Nanobody replacements at a helix and strand of a Pseudarthrobacter antitoxin

The nanobody covers a patch where a helix lies beside a strand. The strand offers backbone for hydrogen bonding, nonpolar residues line the space between the two, and charged side chains sit at one end. The target is a type II toxin-antitoxin system prevent-host-death family antitoxin from an unclassified Pseudarthrobacter, possibly just one domain of it.

Target sequence: MAAFELIMTITAENKAAMDHQIAEAERIAIARAVVDGTKGIMVTRHKPNLCTVVLSDEVPYGLTRERLLM

Starting nanobody: QVQLVESGGGLVQAGGSLRLSCAASGRTSSLNSMGWFRQAPGKEREFVAAIRLSSGITYYADSVKGRFTISRDNAKNTVYLQMNSLKPEDTAVYYCAANDYFNWYFPTGEGPYWGQGTQVTVSS

Predicted structure:
Amino acid sequence: MAAFELIMTITAENKAAMDHQIAEAERIAIARAVVDGTKGIMVTRHKPNLCTVVLSDEVPYGLTRERLLM
Amino acid sequence: QVQLVESGGGLVQAGGSLRLSCAASGRTSSLNSMGWFRQAPGKEREFVAAIRLSSGITYYADSVKGRFTISRDNAKNTVYLQMNSLKPEDTAVYYCAANDYFNWYFPTGEGPYWGQGTQVTVSS
Repeated sequence: MAAFELIMTITAENKAAMDHQIAEAERIAIARAVVDGTKGIMVTRHKPNLCTVVLSDEVPYGLTRERLLM
Repeated sequence: QVQLVESGGGLVQAGGSLRLSCAASGRTSSLNSMGWFRQAPGKEREFVAAIRLSSGITYYADSVKGRFTISRDNAKNTVYLQMNSLKPEDTAVYYCAANDYFNWYFPTGEGPYWGQGTQVTVSS
């Protein structure tokens, strides 16, 4: 089965708001990832005002990867 | 496939300032963090500062907070370390590091990509 869990979808009006919400979402995701114990965090910037934060087995436990979707 | 080249080291009197640069080249699009570590003779390498390349959020060792500032250029291929109010205990080889990931328990562990180091010597 797919090895990811969506933690948050973020829409934000500007860069500062986006960065703040990503930081909060990552904090929540880490807490969940520690309980799960098998996944890292993938932050995907889809558009300047749209990001997702997921637990993913594509990222090693203990680590976050941020990517810009093309 | 990332190369890191440090520059800006040298000899400076206590209380002085230096600015280090680290230029990344190669397959840099996947880099998520860059930072600086330092190693004095006979001591273990220690974390100095790091920056998340996407957000610009910075992290500092307690020993340098308020004196050192890490920053990056617009292309996110070069990071800088502005070192002010230098002390003799800041004497070390300073290494640039880069990683495809950001570690939750900052500072991050050793990155897979390291520069050759640049010497900083602070005289009293």

All structures and binding effects here are computed, and none has been measured. Residues are numbered sequentially along each chain, without an antibody numbering scheme. Each candidate makes replacements in the nanobody and is compared with the reference, the best design up to that point.

1. Problem: What does Asn32Arg do in CDR1, where the asparagine rests against target Glu66 and hydrogen-bonds to its backbone? Solution: The candidate is predicted to bind far worse, and no reliable pose emerges. Arginine might seem a natural partner for glutamate, but a short side chain is probably better placed to reach that backbone.

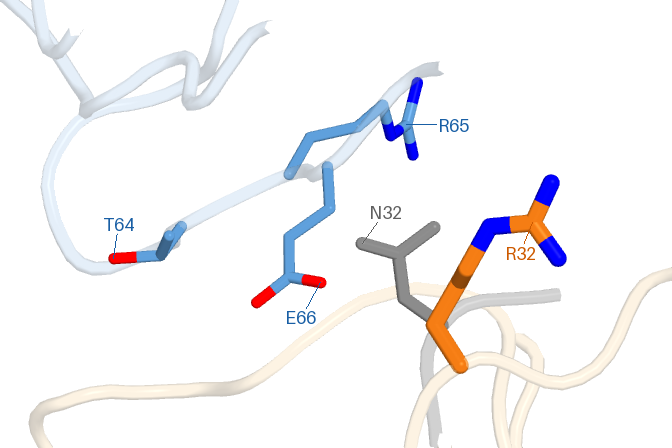
Asn32Arg beside target Thr64, Arg65 and Glu66, with the old side chain gray, the new one orange and target residues blue, as in all close-ups. In every panel, a dashed line is a polar contact in that particular model; some don't hold up in repeat predictions, and the text doesn't count them.

2. Problem: How does Asn103Pro/Tyr105Trp fare in CDR3, where Asn103 lies against target Leu63 and Tyr105 only grazes target Val34 and Tyr61? Solution: Predicted binding is improved, and this becomes the reference. Pro103 keeps the Leu63 contact, while Trp105 settles onto Val34. Proline may stiffen the loop and the larger ring may cover more nonpolar helix surface, but this candidate cannot separate their contributions.

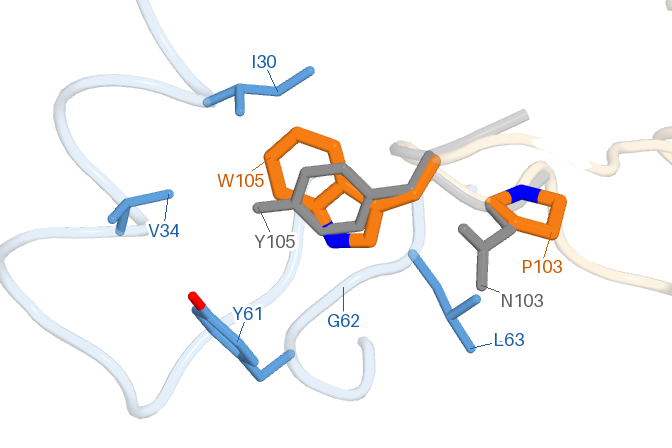
Asn103Pro/Tyr105Trp with target Ile30, Val34, Tyr61 and Leu63.

3. Problem: What follows from Pro103Asn/Trp104Tyr? Pro103 touches target Leu63. Trp104 nestles among target Ile30, Ala33, Gly40, Ile41, Tyr61, Gly62 and Leu63, hydrogen-bonding to Thr64 and the backbones of Gly62 and Leu63. Solution: The pair is strongly disfavored by the calculation and cannot be placed with confidence. A smaller ring, a looser loop or both could be responsible.

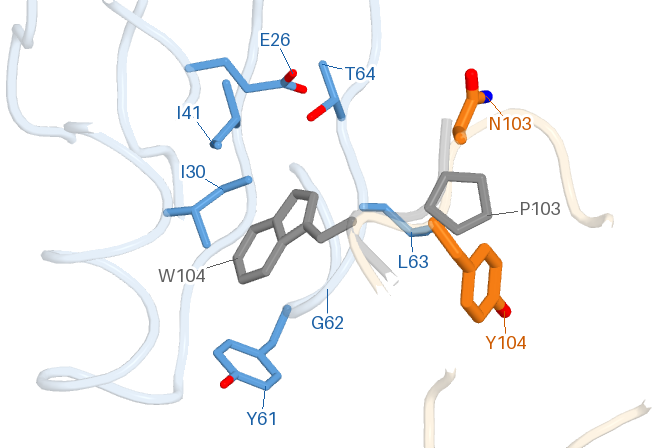
Pro103Asn/Trp104Tyr with target Ile30, Ile41 and Leu63.

4. Problem: What happens with Arg52Lys in CDR2, where the arginine forms salt bridges with target Glu26 and Glu66? Solution: Predicted binding is reduced. Lysine keeps both bridges and leans on Glu66, so the contacts alone do not explain the loss. Arginine's broad guanidinium group may span two carboxylates better than a single amine can.

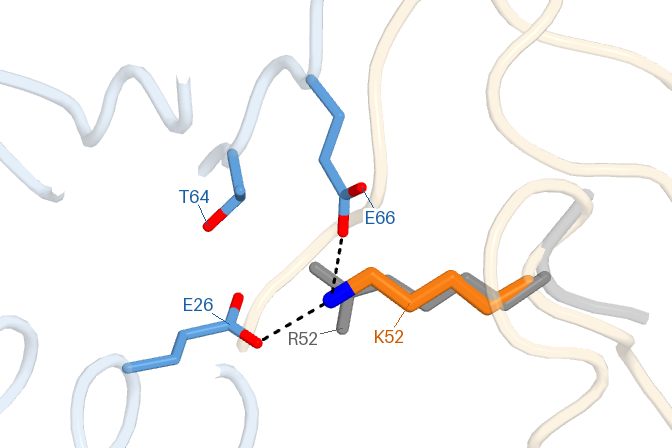
Arg52Lys with target Glu26, Thr64 and Glu66.

5. Problem: What is the effect of Trp104Asn, at the residue lodged between target Ile30 on the helix and Leu63 on the strand? Solution: It is computed to be highly unfavorable, leaving the pose uncertain. Asparagine can donate a hydrogen bond, as tryptophan can, but probably leaves most of this nonpolar pocket empty.

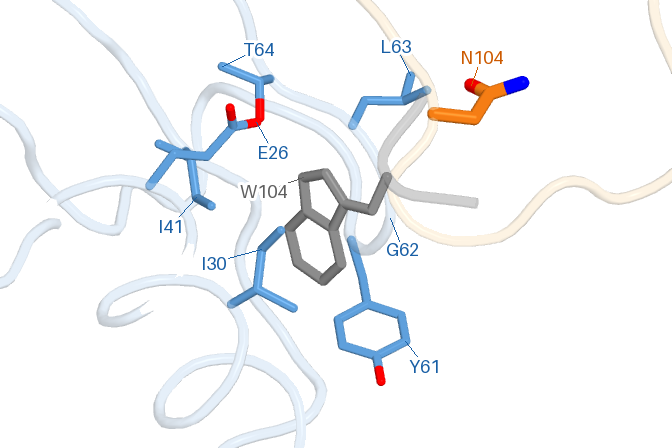
Trp104Asn with target Ile30, Ile41 and Leu63.

6. Problem: How does Asp100Glu/Trp104Tyr compare, given that Asp100 just brushes target Arg65 and Trp104 fills the pocket beside target Ile30? Solution: This candidate is predicted to bind much worse, with no dependable pose. The loss of tryptophan is the likelier cause, given candidate 5, although the longer acid at 100 is not tested alone.

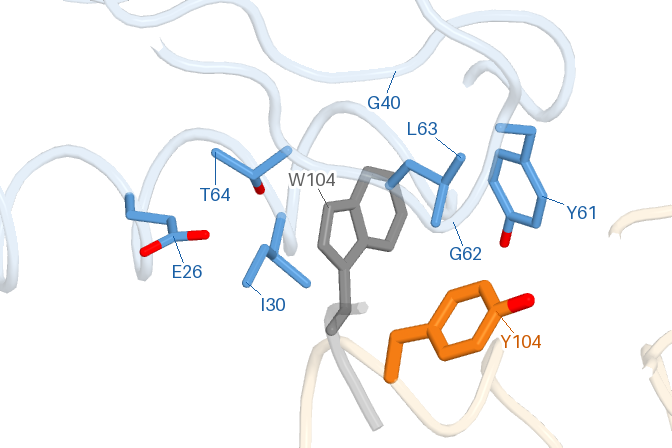
The Trp104Tyr replacement with target Ile30, Gly40 and Leu63.

7. Problem: What does Tyr101Gly do to a CDR3 position whose ring lies across target Val59, Pro60, Leu63 and Arg65? Solution: The replacement is computed to be unfavorable. A pose survives, but glycine makes only glancing contact with target Leu63, Thr64 and Arg65. The ring probably contributes by covering the Val59–Pro60 loop, which glycine cannot reach.

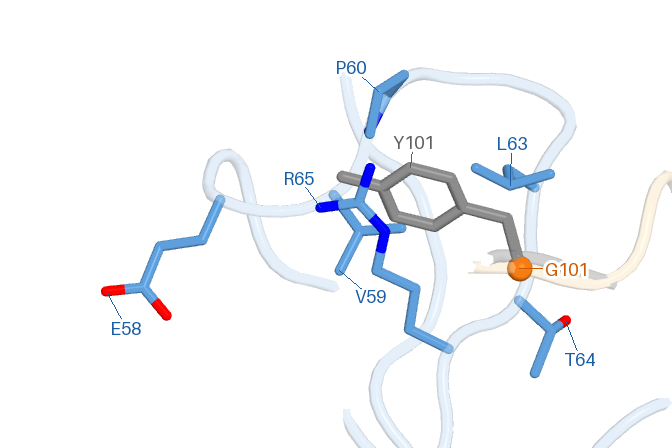
Tyr101Gly with target Val59, Pro60, Leu63 and Arg65.

8. Problem: How does the pocket around Trp104, lined by target Ile30, Ile41 and Leu63, respond to Trp104Leu? Solution: Predicted binding is sharply reduced, and the calculation settles on no clear pose. Being nonpolar is apparently not enough: leucine lacks both the broad flat face of the indole ring and its hydrogen-bond donor.

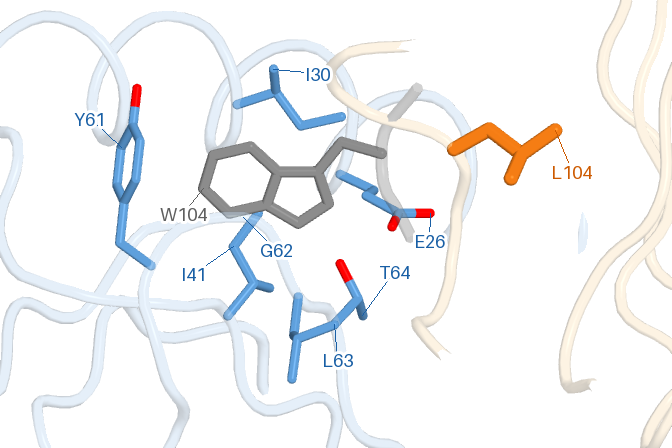
Trp104Leu with target Ile30, Ile41 and Leu63.

9. Problem: What comes of Arg52Asn, at the residue bridging target Glu26 and Glu66? Solution: The calculation heavily disfavors it and yields no trustworthy pose. Asparagine is short and neutral, so it cannot form either salt bridge. Together with the milder loss for lysine, this suggests that positive charge and reach matter most, with arginine's shape adding something more.

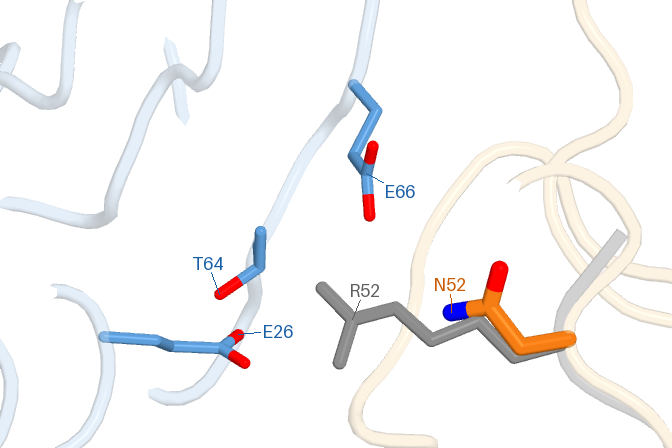
Arg52Asn laid onto the reference pose, with target Glu26 and Glu66.

10. Problem: What about Ser54Glu/Trp104Arg? Ser54 in CDR2 hydrogen-bonds to target Glu66 and, through its backbone, to target Lys15, while Trp104 sits between the target's helix and strand. Solution: The pair is computed to be very unfavorable, and its placement is unresolved. Either replacement could be costly, since one puts an acid near Glu66 and the other brings a charge to a nonpolar pocket.

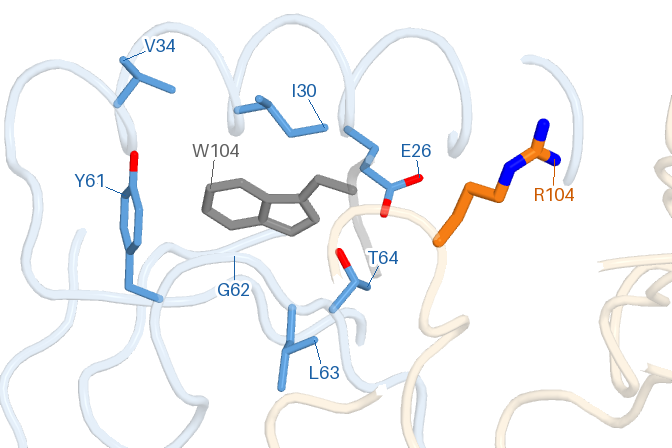
The Trp104Arg replacement laid onto the reference pose, with target Ile30, Val34 and Leu63.

11. Problem: What does Phe102Gly change in CDR3, where the phenylalanine's contact is a backbone-to-backbone hydrogen bond with target Thr64? Solution: It is predicted to bind far worse, without a credible pose. Glycine has the atoms for that bond, but its flexibility may keep the loop from holding the extended shape that pairs with the target strand.

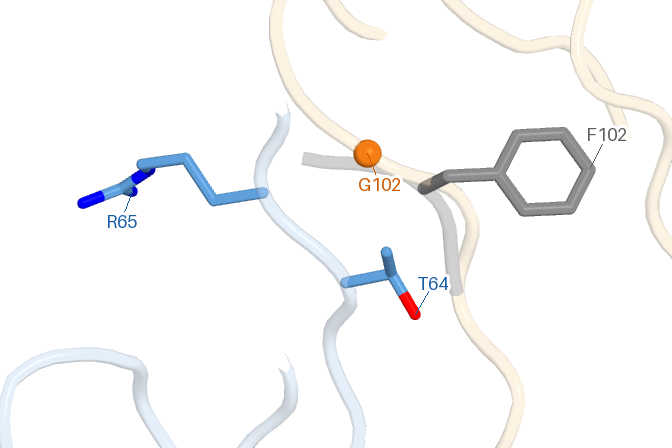
Phe102Gly with target Thr64 and Arg65.

12. Problem: And what does Phe102Val do at that same backbone pairing with target Thr64? Solution: The candidate is favored by the calculation and takes over as the reference. Val102 keeps the bond, the backbones of nanobody Ser30 and Asp100 gain hydrogen bonds to target Arg65, and Tyr101 now also touches target Thr64. Valine's branched side chain suits extended backbones, which may seat this stretch better than phenylalanine or glycine does.

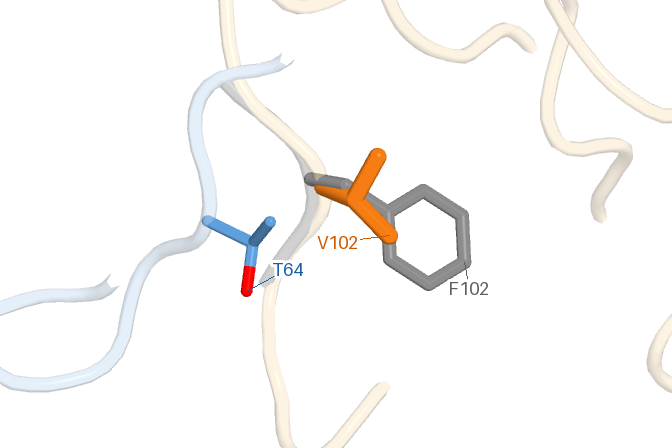
Phe102Val with target Thr64.

13. Problem: With Val102 in place, how does Trp104Ser fare where the tryptophan contacts target Ile30 and Ile41 and hydrogen-bonds to target Thr64? Solution: Predicted binding is greatly reduced, and no pose is convincing. Serine offers a hydroxyl but is probably much too small to stand in for the ring's packing.

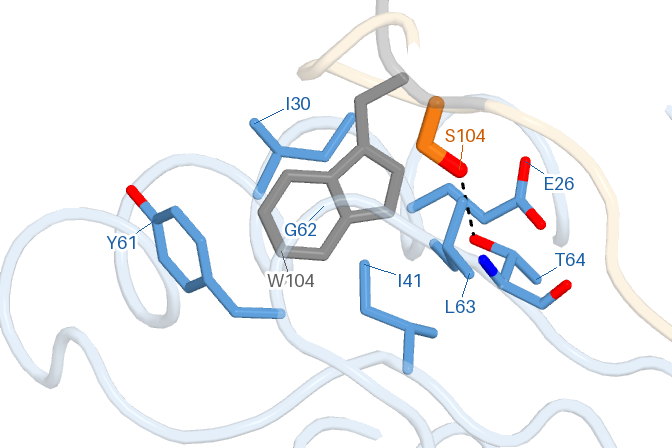
Trp104Ser with target Ile30, Ile41 and Thr64.

14. Problem: What results from Trp104Phe, exchanging one aromatic for another against target Ile30, Gly62 and Leu63? Solution: This is strongly disfavored by the calculation, which again finds no secure pose. Phenylalanine is flat and nonpolar, but smaller and without a ring NH. The pocket seems to need tryptophan's size, its hydrogen bonding or both.

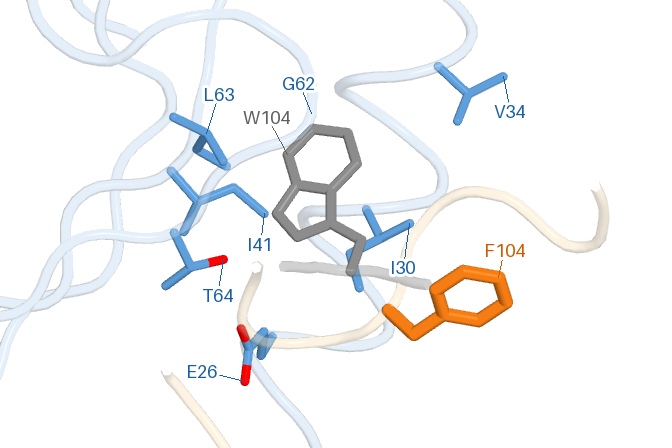
Trp104Phe with target Ile30, Gly62 and Leu63.

15. Problem: How does Ser55Glu/Trp104Val perform, with Ser55 in CDR2 resting on target Asp19 and Trp104 on target Ile30 and its neighbors? Solution: The candidate is predicted to bind much worse and has no well-defined pose. Valine probably underfills the pocket. Glutamate might also repel Asp19, but the pair does not isolate that effect.

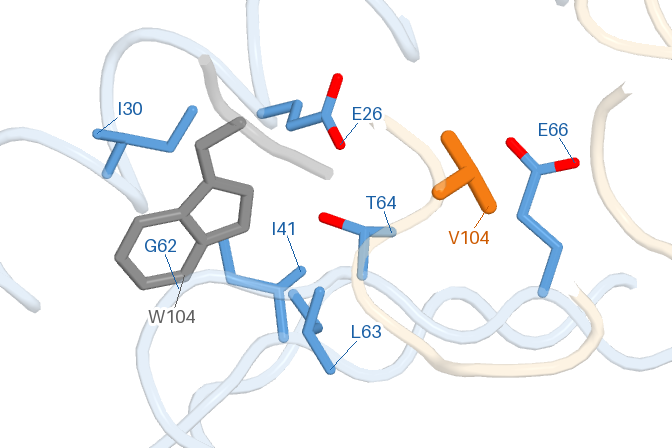
The Trp104Val replacement laid onto the reference pose, with target Ile30, Ile41 and Leu63.

16. Problem: What does Pro103Asn do alone, restoring the starting residue where proline meets target Leu63? Solution: It is computed to be highly unfavorable, and the pose becomes unreliable. Proline may hold the backbone so that Trp104 points into its pocket. The starting design does dock with Asn103, so the size of this loss seems to depend on the neighbors, now Val102 and Trp105.

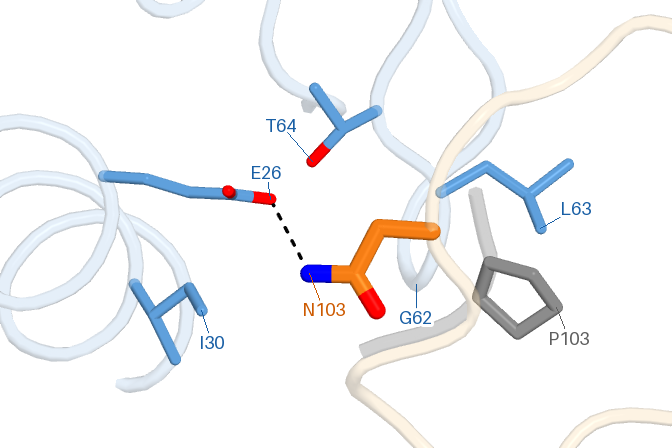
Pro103Asn with target Ile30, Gly62 and Leu63.

17. Problem: How does Trp104Asn behave in the Val102 reference, where tryptophan still contacts target Ile30 and residues Tyr61 to Thr64? Solution: As in candidate 5, predicted binding is steeply reduced and no firm pose is found. The added hydrogen bonds to target Arg65 apparently cannot make up for a vacated pocket.

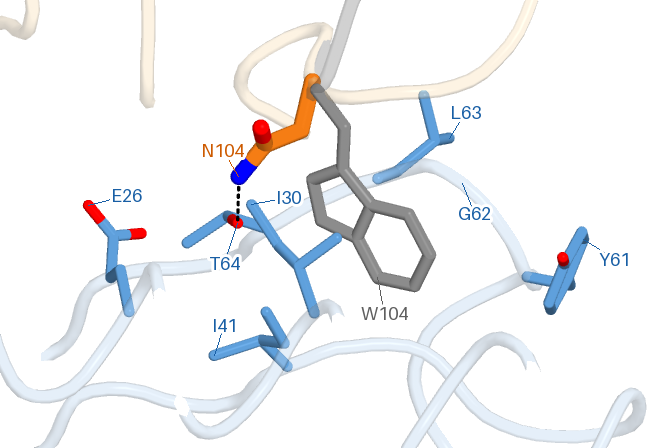
Trp104Asn with target Ile30, Tyr61 and Thr64.

18. Problem: What does Pro107Gly do at a CDR3 position with no consistent target contact? Solution: The candidate is predicted to bind better and becomes the reference. Glycine makes no lasting contact either, so the interface does not explain the gain. Freedom here might let the earlier part of the loop settle more comfortably.

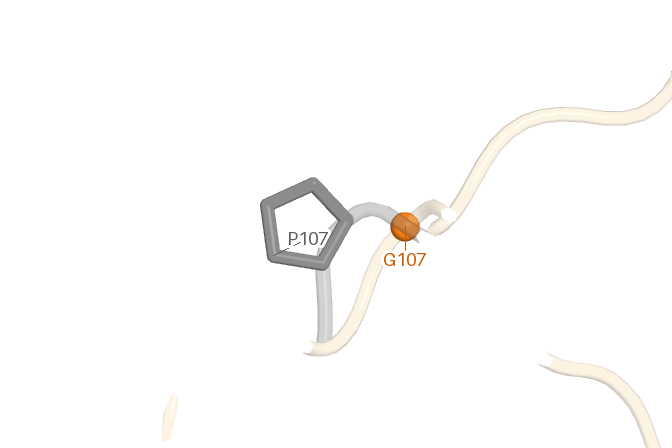
Pro107Gly, with no target residue close enough to draw.

19. Problem: What is the effect of Ser30Gly in CDR1, where the serine's backbone hydrogen-bonds to target Arg65? Solution: Predicted binding is essentially unchanged, and the reference keeps serine. Glycine makes the same backbone bond, suggesting that the hydroxyl adds little.

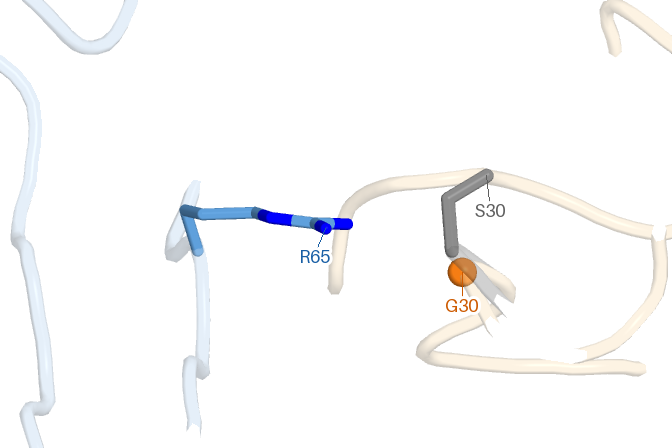
Ser30Gly with target Arg65.

The best design overall is candidate 18, which carries Phe102Val/Asn103Pro/Tyr105Trp/Pro107Gly. It has a confidently modelled interface and is predicted to bind far better than the starting nanobody.

Final nanobody: QVQLVESGGGLVQAGGSLRLSCAASGRTSSLNSMGWFRQAPGKEREFVAAIRLSSGITYYADSVKGRFTISRDNAKNTVYLQMNSLKPEDTAVYYCAANDYVPWWFGTGEGPYWGQGTQVTVSS

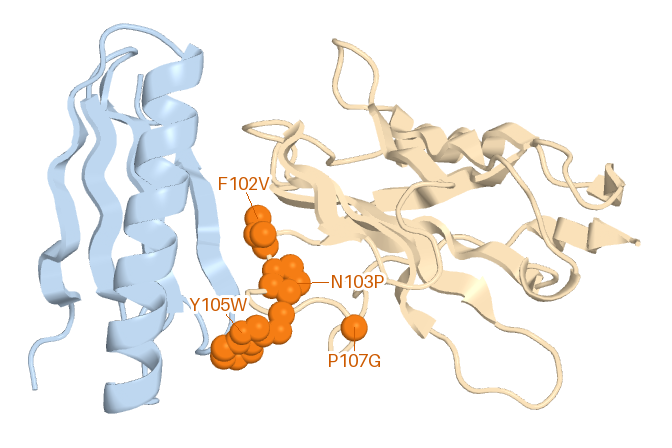
The final complex, with the target pale blue, the nanobody pale orange and the side chains that differ from the start as orange spheres.

For this target, the predictions favor a CDR3 that pairs with the strand and places Trp104 in the pocket between strand and helix. Every candidate lacking that tryptophan loses its pose, even with another aromatic in its place. Around it, they favor the Tyr101 ring over target Val59 and Pro60, a branched Val102 bonded to the target Thr64 backbone, and a rigid Pro103 against target Leu63. Trp105 covers target Val34, although its own contribution is never isolated.

At the charged end, the predictions favor Arg52 between target Glu26 and Glu66, and the compact Asn32 at the Glu66 backbone. They disfavor lysine or asparagine at nanobody position 52 and arginine at 32. Acids at 54 and 55 look risky on chemical grounds, but appear only alongside the loss of Trp104. Glycine depends on location: it is favored at 107, away from the target, and tolerated at 30, but best avoided at 101 and 102, where the loop meets the strand.